Engineer: The target is phloem filament protein PP1 from Trifolieae, or possibly one domain of it: MKLQLFVLFVVLMSYADARKQPLSDGWSRIKDINNPHVIDIANFAVIEFNKQTGAKLKFEKVIKGESRLALAEDAIYRLIISTSNSVPNIFQAVVIENKLNHDRNLTSFILTH

The starting minibinder is: SDQLIKDLKEALSIVKSMISELIPSIQEISRGSSDEEAQRIIDEHLDDIHFLSKVRAIIRELLA

In silico complex, binder last:
């Protein structure tokens, strides 16, 4: 990394701090887990996991979730979901979505409990 | 100035690349294990992505 780019990077981070936004903030609880966008993210996670692994999981519902999206171009969702056709049936999915172009990546899909 | 715009565009490209490299790293860790240590490392990488994504948004605002 060029020194000029590093200095610019530090200045940009100082600007974010001056706006009283932490450089790394914690997870925010999703209040409305039935929000259509949250459901769409959950469906994407199951579809993508099935596509990558050959599994045939059937999405049932979002149990709870957290997000990180304030003042960021990319939204991160961490969802606890259930499937209707498996035992065990509770999974944690992490999806990253670019808010500008809506590209999505399933970064983690693991069994919970 | 023209140099500032050039530097901001270069910074944007670098940040995009850093995020792109972290995603497959998380995916690989997640496929390997679901234990607490793996989750801690994944959370650290997600922290880095969130931070870089804020930088990305700020750079776009400055270029607009």
């Amino acid at each position: 990394m060029k020194l000029q780019l590093f200095v610019l990077f530090v200045v940009l981070m100082s600007y974010a701090d001056a706006r009283k936004q932490p450089l790394s903030d914690g997870w925010s609880r999703i209040k409305d887990i039935n929000n259509p966008h949250v459901i769409d993210i959950a469906n994407f996670a199951v579809i993508e996991f099935n596509k990558q692994t050959g599994a045939k999981l059937k999405f049932e519902k979002v149990i709870k979730g957290e997000s990180r999206l304030a003042l960021a171009e990319d939204a991160i969702y961490r969802l606890i979901i259930s499937t209707s056709n498996s035992v065990p049936n509770i999974f944690q999915a992490v999806v990253i979505e670019n808010k500008l172009n809506h590209d999505r990546n399933l970064t983690s899909f693991i069994l919970t409990h | 100035s023209d140099q500032l715009i050039k530097d901001l565009k270069e910074a944007l490209s670098i940040v995009k690349s850093m995020i792109s490299e972290l995603i497959p790293s998380i995916q690989e860790i997640s496929r390997g294990s679901s234990d607490e240590e793996a989750q801690r490392i994944i959370d650290e990488h997600l922290d880095d992505i969130h931070f870089l994504s804020k930088v990305r948004a700020i750079i776009r605002e400055l270029l607009a």

Analyst: All structures and outcomes here are computed predictions, so real binding may differ.

Engineer: How does the first trial, E21R, affect the binder compared with the starting design, our reference?

Analyst: It probably underperforms by a wide margin. Binder Glu21, in helix 1, has no steady target contact, yet with arginine no reliable bound arrangement emerges. The contacts don't explain why.

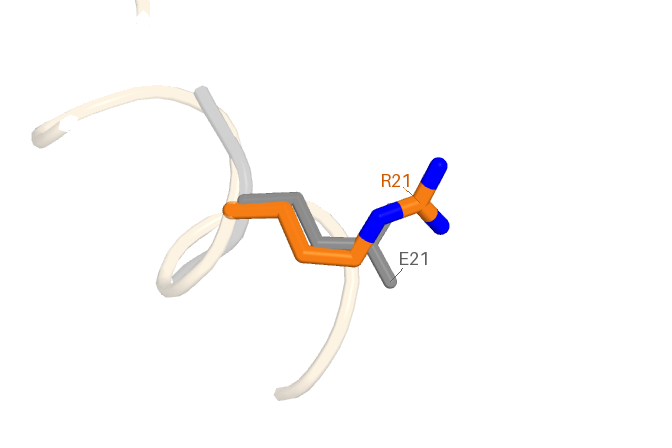
E21R on the reference pose, with the old side chain gray, the new one orange and no target residue (blue in other close-ups) near enough to draw. Throughout, dashed lines are the polar contacts of just the one model drawn; the text goes by what most predictions agree on, which may be fewer bonds.

Engineer: Which binds more tightly, the reference or a variant with I23F, D43H, H50A and L62R?

Analyst: The reference, by a large predicted margin. There, binder Ile23 rests against target Asn105, Asp43 pairs with target Arg78, and His50 touches target Arg68 and hydrogen-bonds to Asp25. Binder Leu62 has no steady partner. The variant cannot be placed confidently, and no single substitution can be blamed.

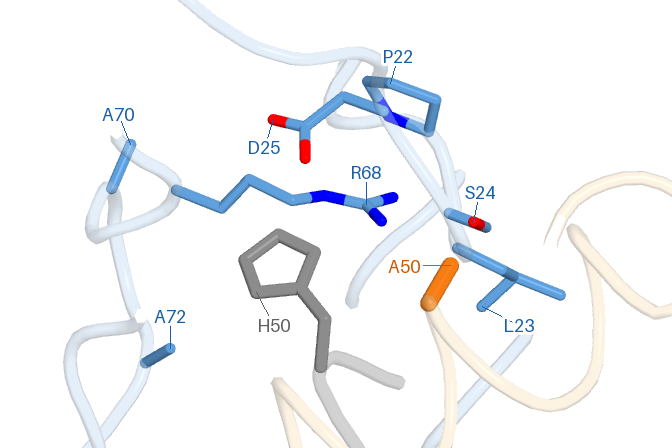
H50A on the reference pose, near target Asp25 and Arg68.

Engineer: Does combining D7E, L8T, Q39V and A57L outperform the reference?

Analyst: No, it is predicted to do far worse. Binder Asp7 and Leu8 lack steady contacts, Gln39 grazes target Gln92 and Ile110, and Ala57 sits against target Ala72. Leucine might crowd that last spot, but the variant's placement is uncertain and any of the four could be responsible.

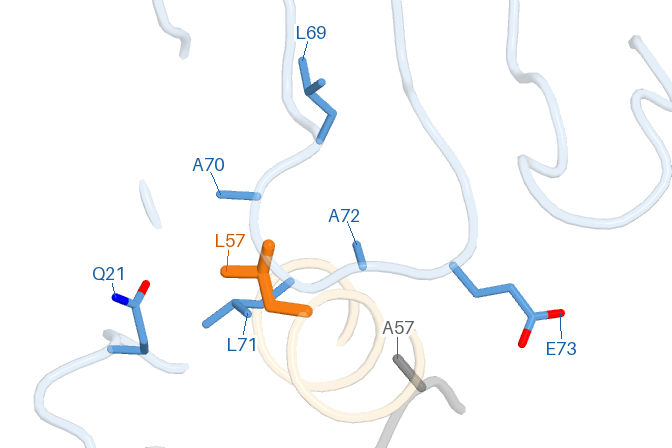
A57L on the reference pose, near target Leu71, Ala72 and Glu73.

Engineer: Does R56K bind more tightly or more loosely?

Analyst: Much more loosely, in the prediction. Binder Arg56, in helix 2, forms salt bridges with target Glu73 and Asp74. Lysine keeps the charge but yields no dependable pose, perhaps because this arrangement needs arginine's broader charged group to span both acids.

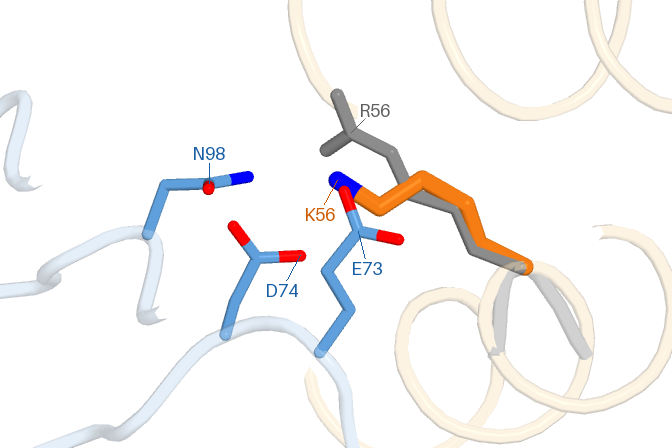
R56K on the reference pose, near target Glu73, Asp74 and Asn98.

Engineer: Give a verdict on F51L: tighter, looser or the same?

Analyst: Tighter, as modelled. Both side chains pack from helix 2 against target Leu23, so the contacts don't explain the gain, though smaller, nonaromatic leucine may fit more easily. F51L is carried forward into the reference.

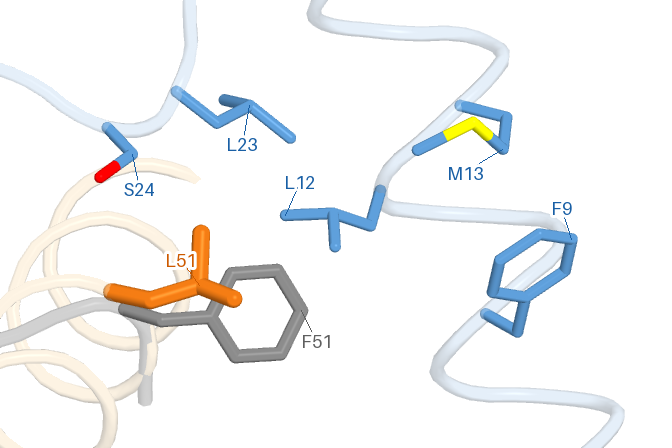
F51L among target Phe9, Leu12, Met13 and Leu23.

Engineer: Evaluate I26V against this new reference.

Analyst: It probably falls far short. Binder Ile26, in helix 1, leans on target Thr107, and with valine the complex becomes uncertain. Losing a methyl group may weaken packing that this particular pose relies on.

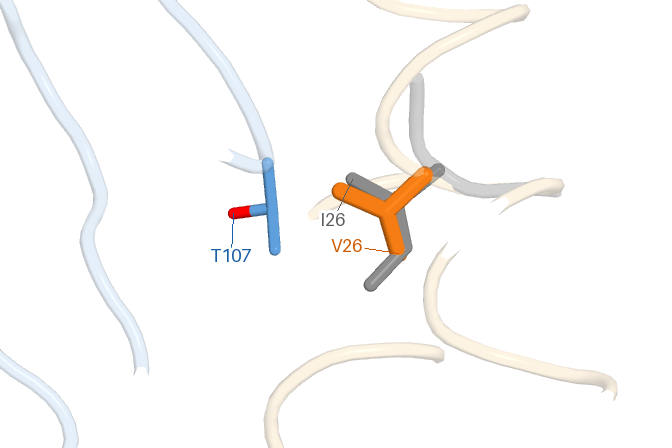
I26V on the reference pose, beside target Thr107.

Engineer: With Leu51 now in the binder, which holds more tightly, R56K or the reference?

Analyst: The reference is expected to, by far. Replacing the arginine that bridges target Glu73 and Asp74 again leaves no convincing complex, so Leu51 does not appear to compensate.

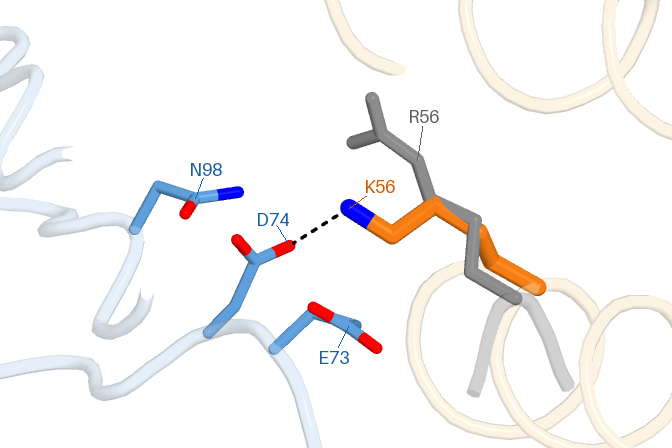
R56K beside target Glu73, Asp74 and Asn98.

Engineer: Is it correct that D47K outperforms the reference?

Analyst: No, it is predicted to underperform badly. Binder Asp47 forms a salt bridge from helix 2 to target Arg68. Lysine gives no settled pose, plausibly because it turns attraction into repulsion.

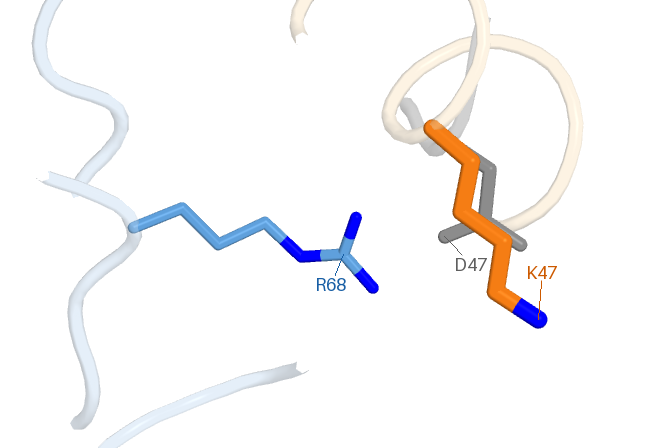
D47K beside target Arg68.

Engineer: Does L51M tighten or loosen binding?

Analyst: Neither; predicted binding is about equal. Methionine meets target Leu23 as leucine does, suggesting that either flexible hydrophobic side chain suits the spot. The reference keeps leucine.

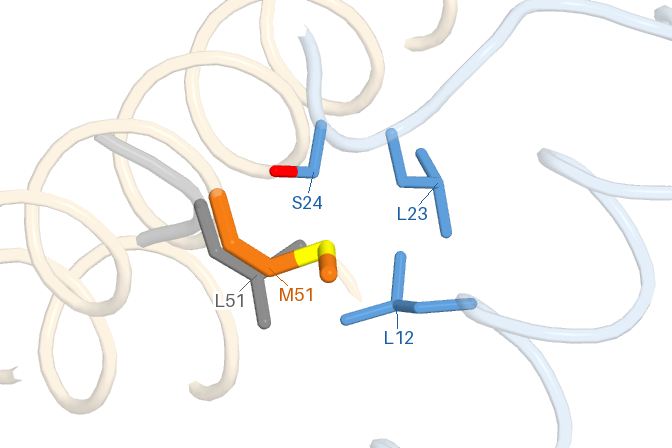
L51M near target Leu12, Leu23 and Ser24.

Engineer: What is the verdict on H50E?

Analyst: Far looser, by prediction. Binder His50 hydrogen-bonds to target Asp25 and lies against Arg68, whereas the glutamate variant has no reliable placement. Repulsion from Asp25 may outweigh any attraction to Arg68.

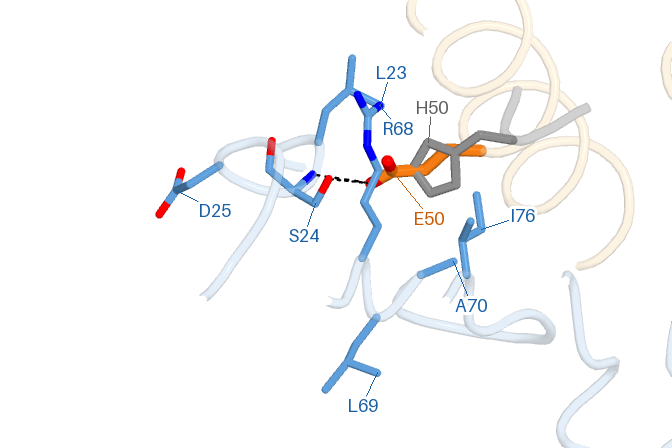
H50E near target Asp25, Arg68 and Ile76.

Engineer: How do I26V, L51M, S53L and R56K together affect the binder?

Analyst: They probably outperform the reference, and all four are carried forward. Binder Ser53 hydrogen-bonds to target Glu73 and Asp74, while leucine instead packs against target Asp74 and Ile76, and the pose shifts. Binder Val26 and Met51 keep target Thr107 and Leu23 as their partners, and Lys56 pairs only with target Asp74.

Helix 1 gains contacts: binder Leu8 meets target Leu8, Glu10 forms a salt bridge with target Lys2, and Gln27 hydrogen-bonds to target Asn105. Binder Ile23, Ile49 and Lys54 lose their packing against target Asn105, Ile96 and Ala72, respectively. I26V and R56K each fare badly alone, so the shifted pose may be what accommodates them.

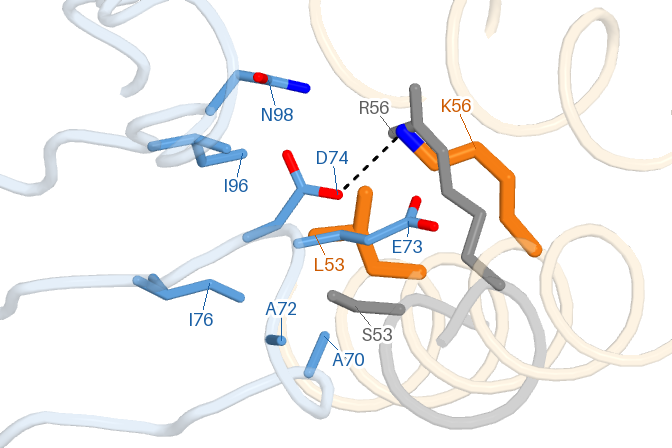
S53L and R56K near target Glu73, Asp74 and Ile76.

Engineer: Which binds more tightly, that new reference or its variant with Q3H, H50D, L53M and I59F?

Analyst: The reference, by a wide computed margin. In it, binder Gln3 brushes target Gln4, Leu53 contacts target Asp74 and Ile76, and Ile59 meets target Leu12. Binder His50 now lies against target Arg68 and Ile76 and hydrogen-bonds to the Leu69 backbone. The variant has no trustworthy pose. Its acid at position 50 recalls H50E, but this trial isolates nothing.

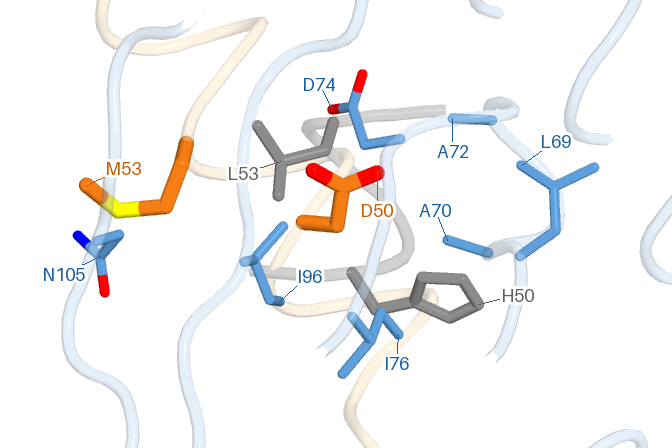
H50D and L53M near target Leu69, Asp74 and Ile76.

Engineer: Does the combination of M51F, L53H, I59M and R60L beat the reference?

Analyst: No, it is expected to do far worse, with no clear binding arrangement. It alters the side chains facing target Leu23, Ile76 and Leu12, and removes the charge that pairs binder Arg60 with target Glu73. Any of these could contribute.

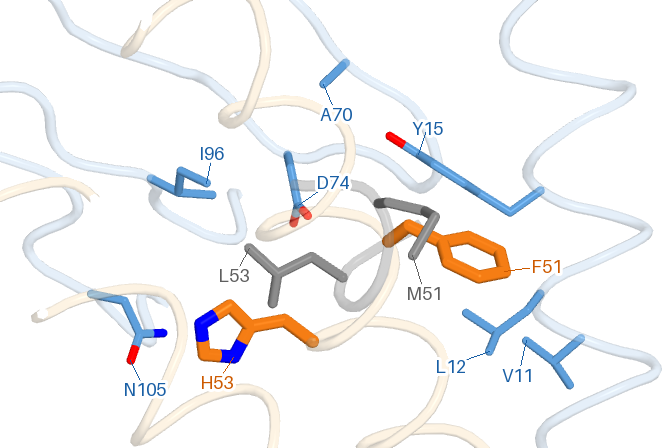
L53H and M51F near target Leu12, Tyr15 and Asp74.

Engineer: Does H50F bind more tightly or more loosely?

Analyst: Neither; it is modelled to bind about as well. Phenylalanine cannot make histidine's hydrogen bond, but its ring covers target Arg68, Leu69, Ala70 and Ile76. Binder Met51 trades target Leu23 for Asp17, and binder Val55 gains target Met13. Binder Glu10 loses its salt bridge to target Lys2, and Lys54 its hydrogen bond to target Pro22. These changes seem to cancel, and the reference keeps histidine.

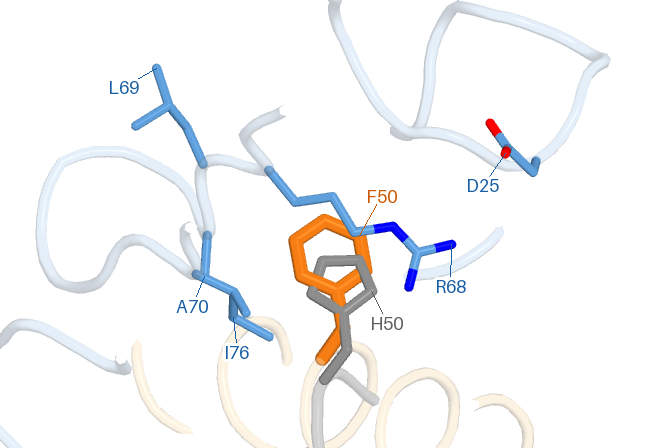
H50F beside target Arg68, Leu69, Ala70 and Ile76.

Engineer: And L53S: tighter, looser or the same?

Analyst: Much looser, as predicted. Serine recovers hydrogen bonds to target Glu73 and Asp74 but gives up Ile76. The pose shifts: binder Ile49 regains target Ile96 and Lys56 regains target Glu73, while the helix 1 contacts gained with target Leu8, Lys2 and Asn105 disappear. This isolates Leu53 as important in this background, apparently because the pose it supports is worth more than serine's hydrogen bonds.

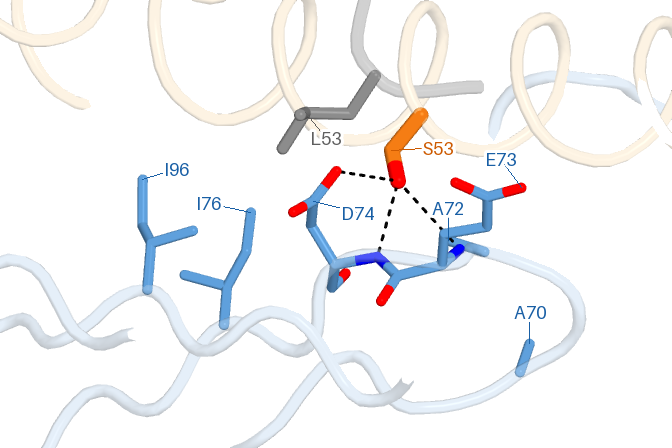
L53S near target Glu73, Asp74 and Ile76.

Engineer: Evaluate Q39L against the reference.

Analyst: It probably underperforms severely. Binder Gln39, in helix 2, now hydrogen-bonds to target Gln92. Leucine cannot do that, which may be why no dependable complex emerges.

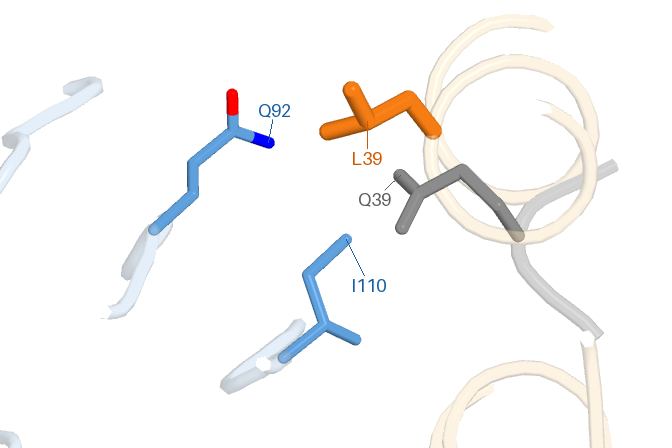
Q39L beside target Gln92 and Ile110.

Engineer: Which binds more tightly, L53T or the reference?

Analyst: The predictions strongly favor the reference. The threonine variant cannot be placed reliably. Its short, polar, branched side chain may be unable to reproduce leucine's packing against target Asp74 and Ile76.

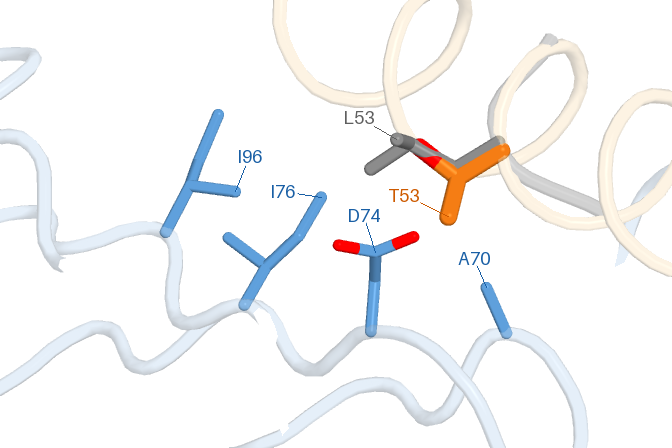
L53T on the reference pose, near target Ala70, Asp74 and Ile76.

Engineer: Which design is best overall?

Analyst: The one carrying I26V, F51M, S53L and R56K relative to the start, which it is predicted to far outperform, with a confidently modelled interface: SDQLIKDLKEALSIVKSMISELIPSVQEISRGSSDEEAQRIIDEHLDDIHMLLKVKAIIRELLA

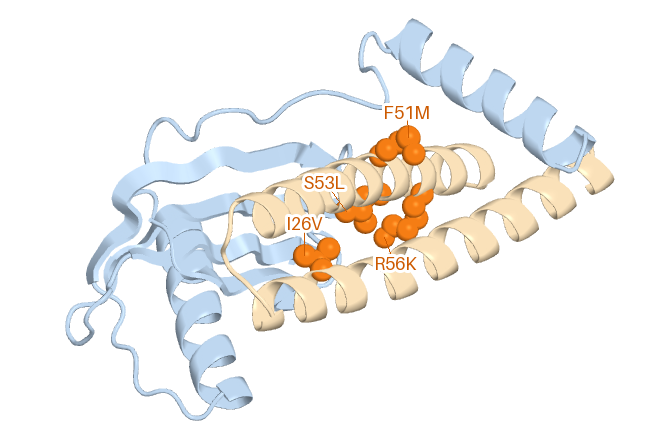
The final complex, with the target pale blue, the binder pale orange and side chains that differ from the start as orange spheres.

Engineer: What does this target want from a binder?

Analyst: The predictions favor hydrophobic packing flanked by matched polar groups, mostly along helix 2. They prefer leucine at binder position 53 against target Asp74 and Ile76, leucine or methionine at 51 against target Leu23, and a histidine or phenylalanine ring at 50. They also favor an acid at 47 for target Arg68 and a hydrogen-bonding side chain at 39 for target Gln92.

In the final model, binder Asp43 and Glu61 pair with target Arg78 and Arg19, while binder Lys54, Lys56 and Arg60 pair with target Asp25, Asp74 and Glu73. Binder Val26, Gln27 and Ser30 line the target strand from Asn105 to Ser108, and binder Ile58, Ile59 and Leu62 cover the target helix around Leu12 and Tyr15. Most of these are not tested individually.

The predictions disfavor lysine at binder position 47, glutamate at 50, leucine at 39, serine or threonine at 53 in the final design and, for unclear reasons, arginine at 21. Valine at 26 and lysine at 56 look acceptable only alongside Leu53, so a substitution is best judged together with the sequence and pose around it.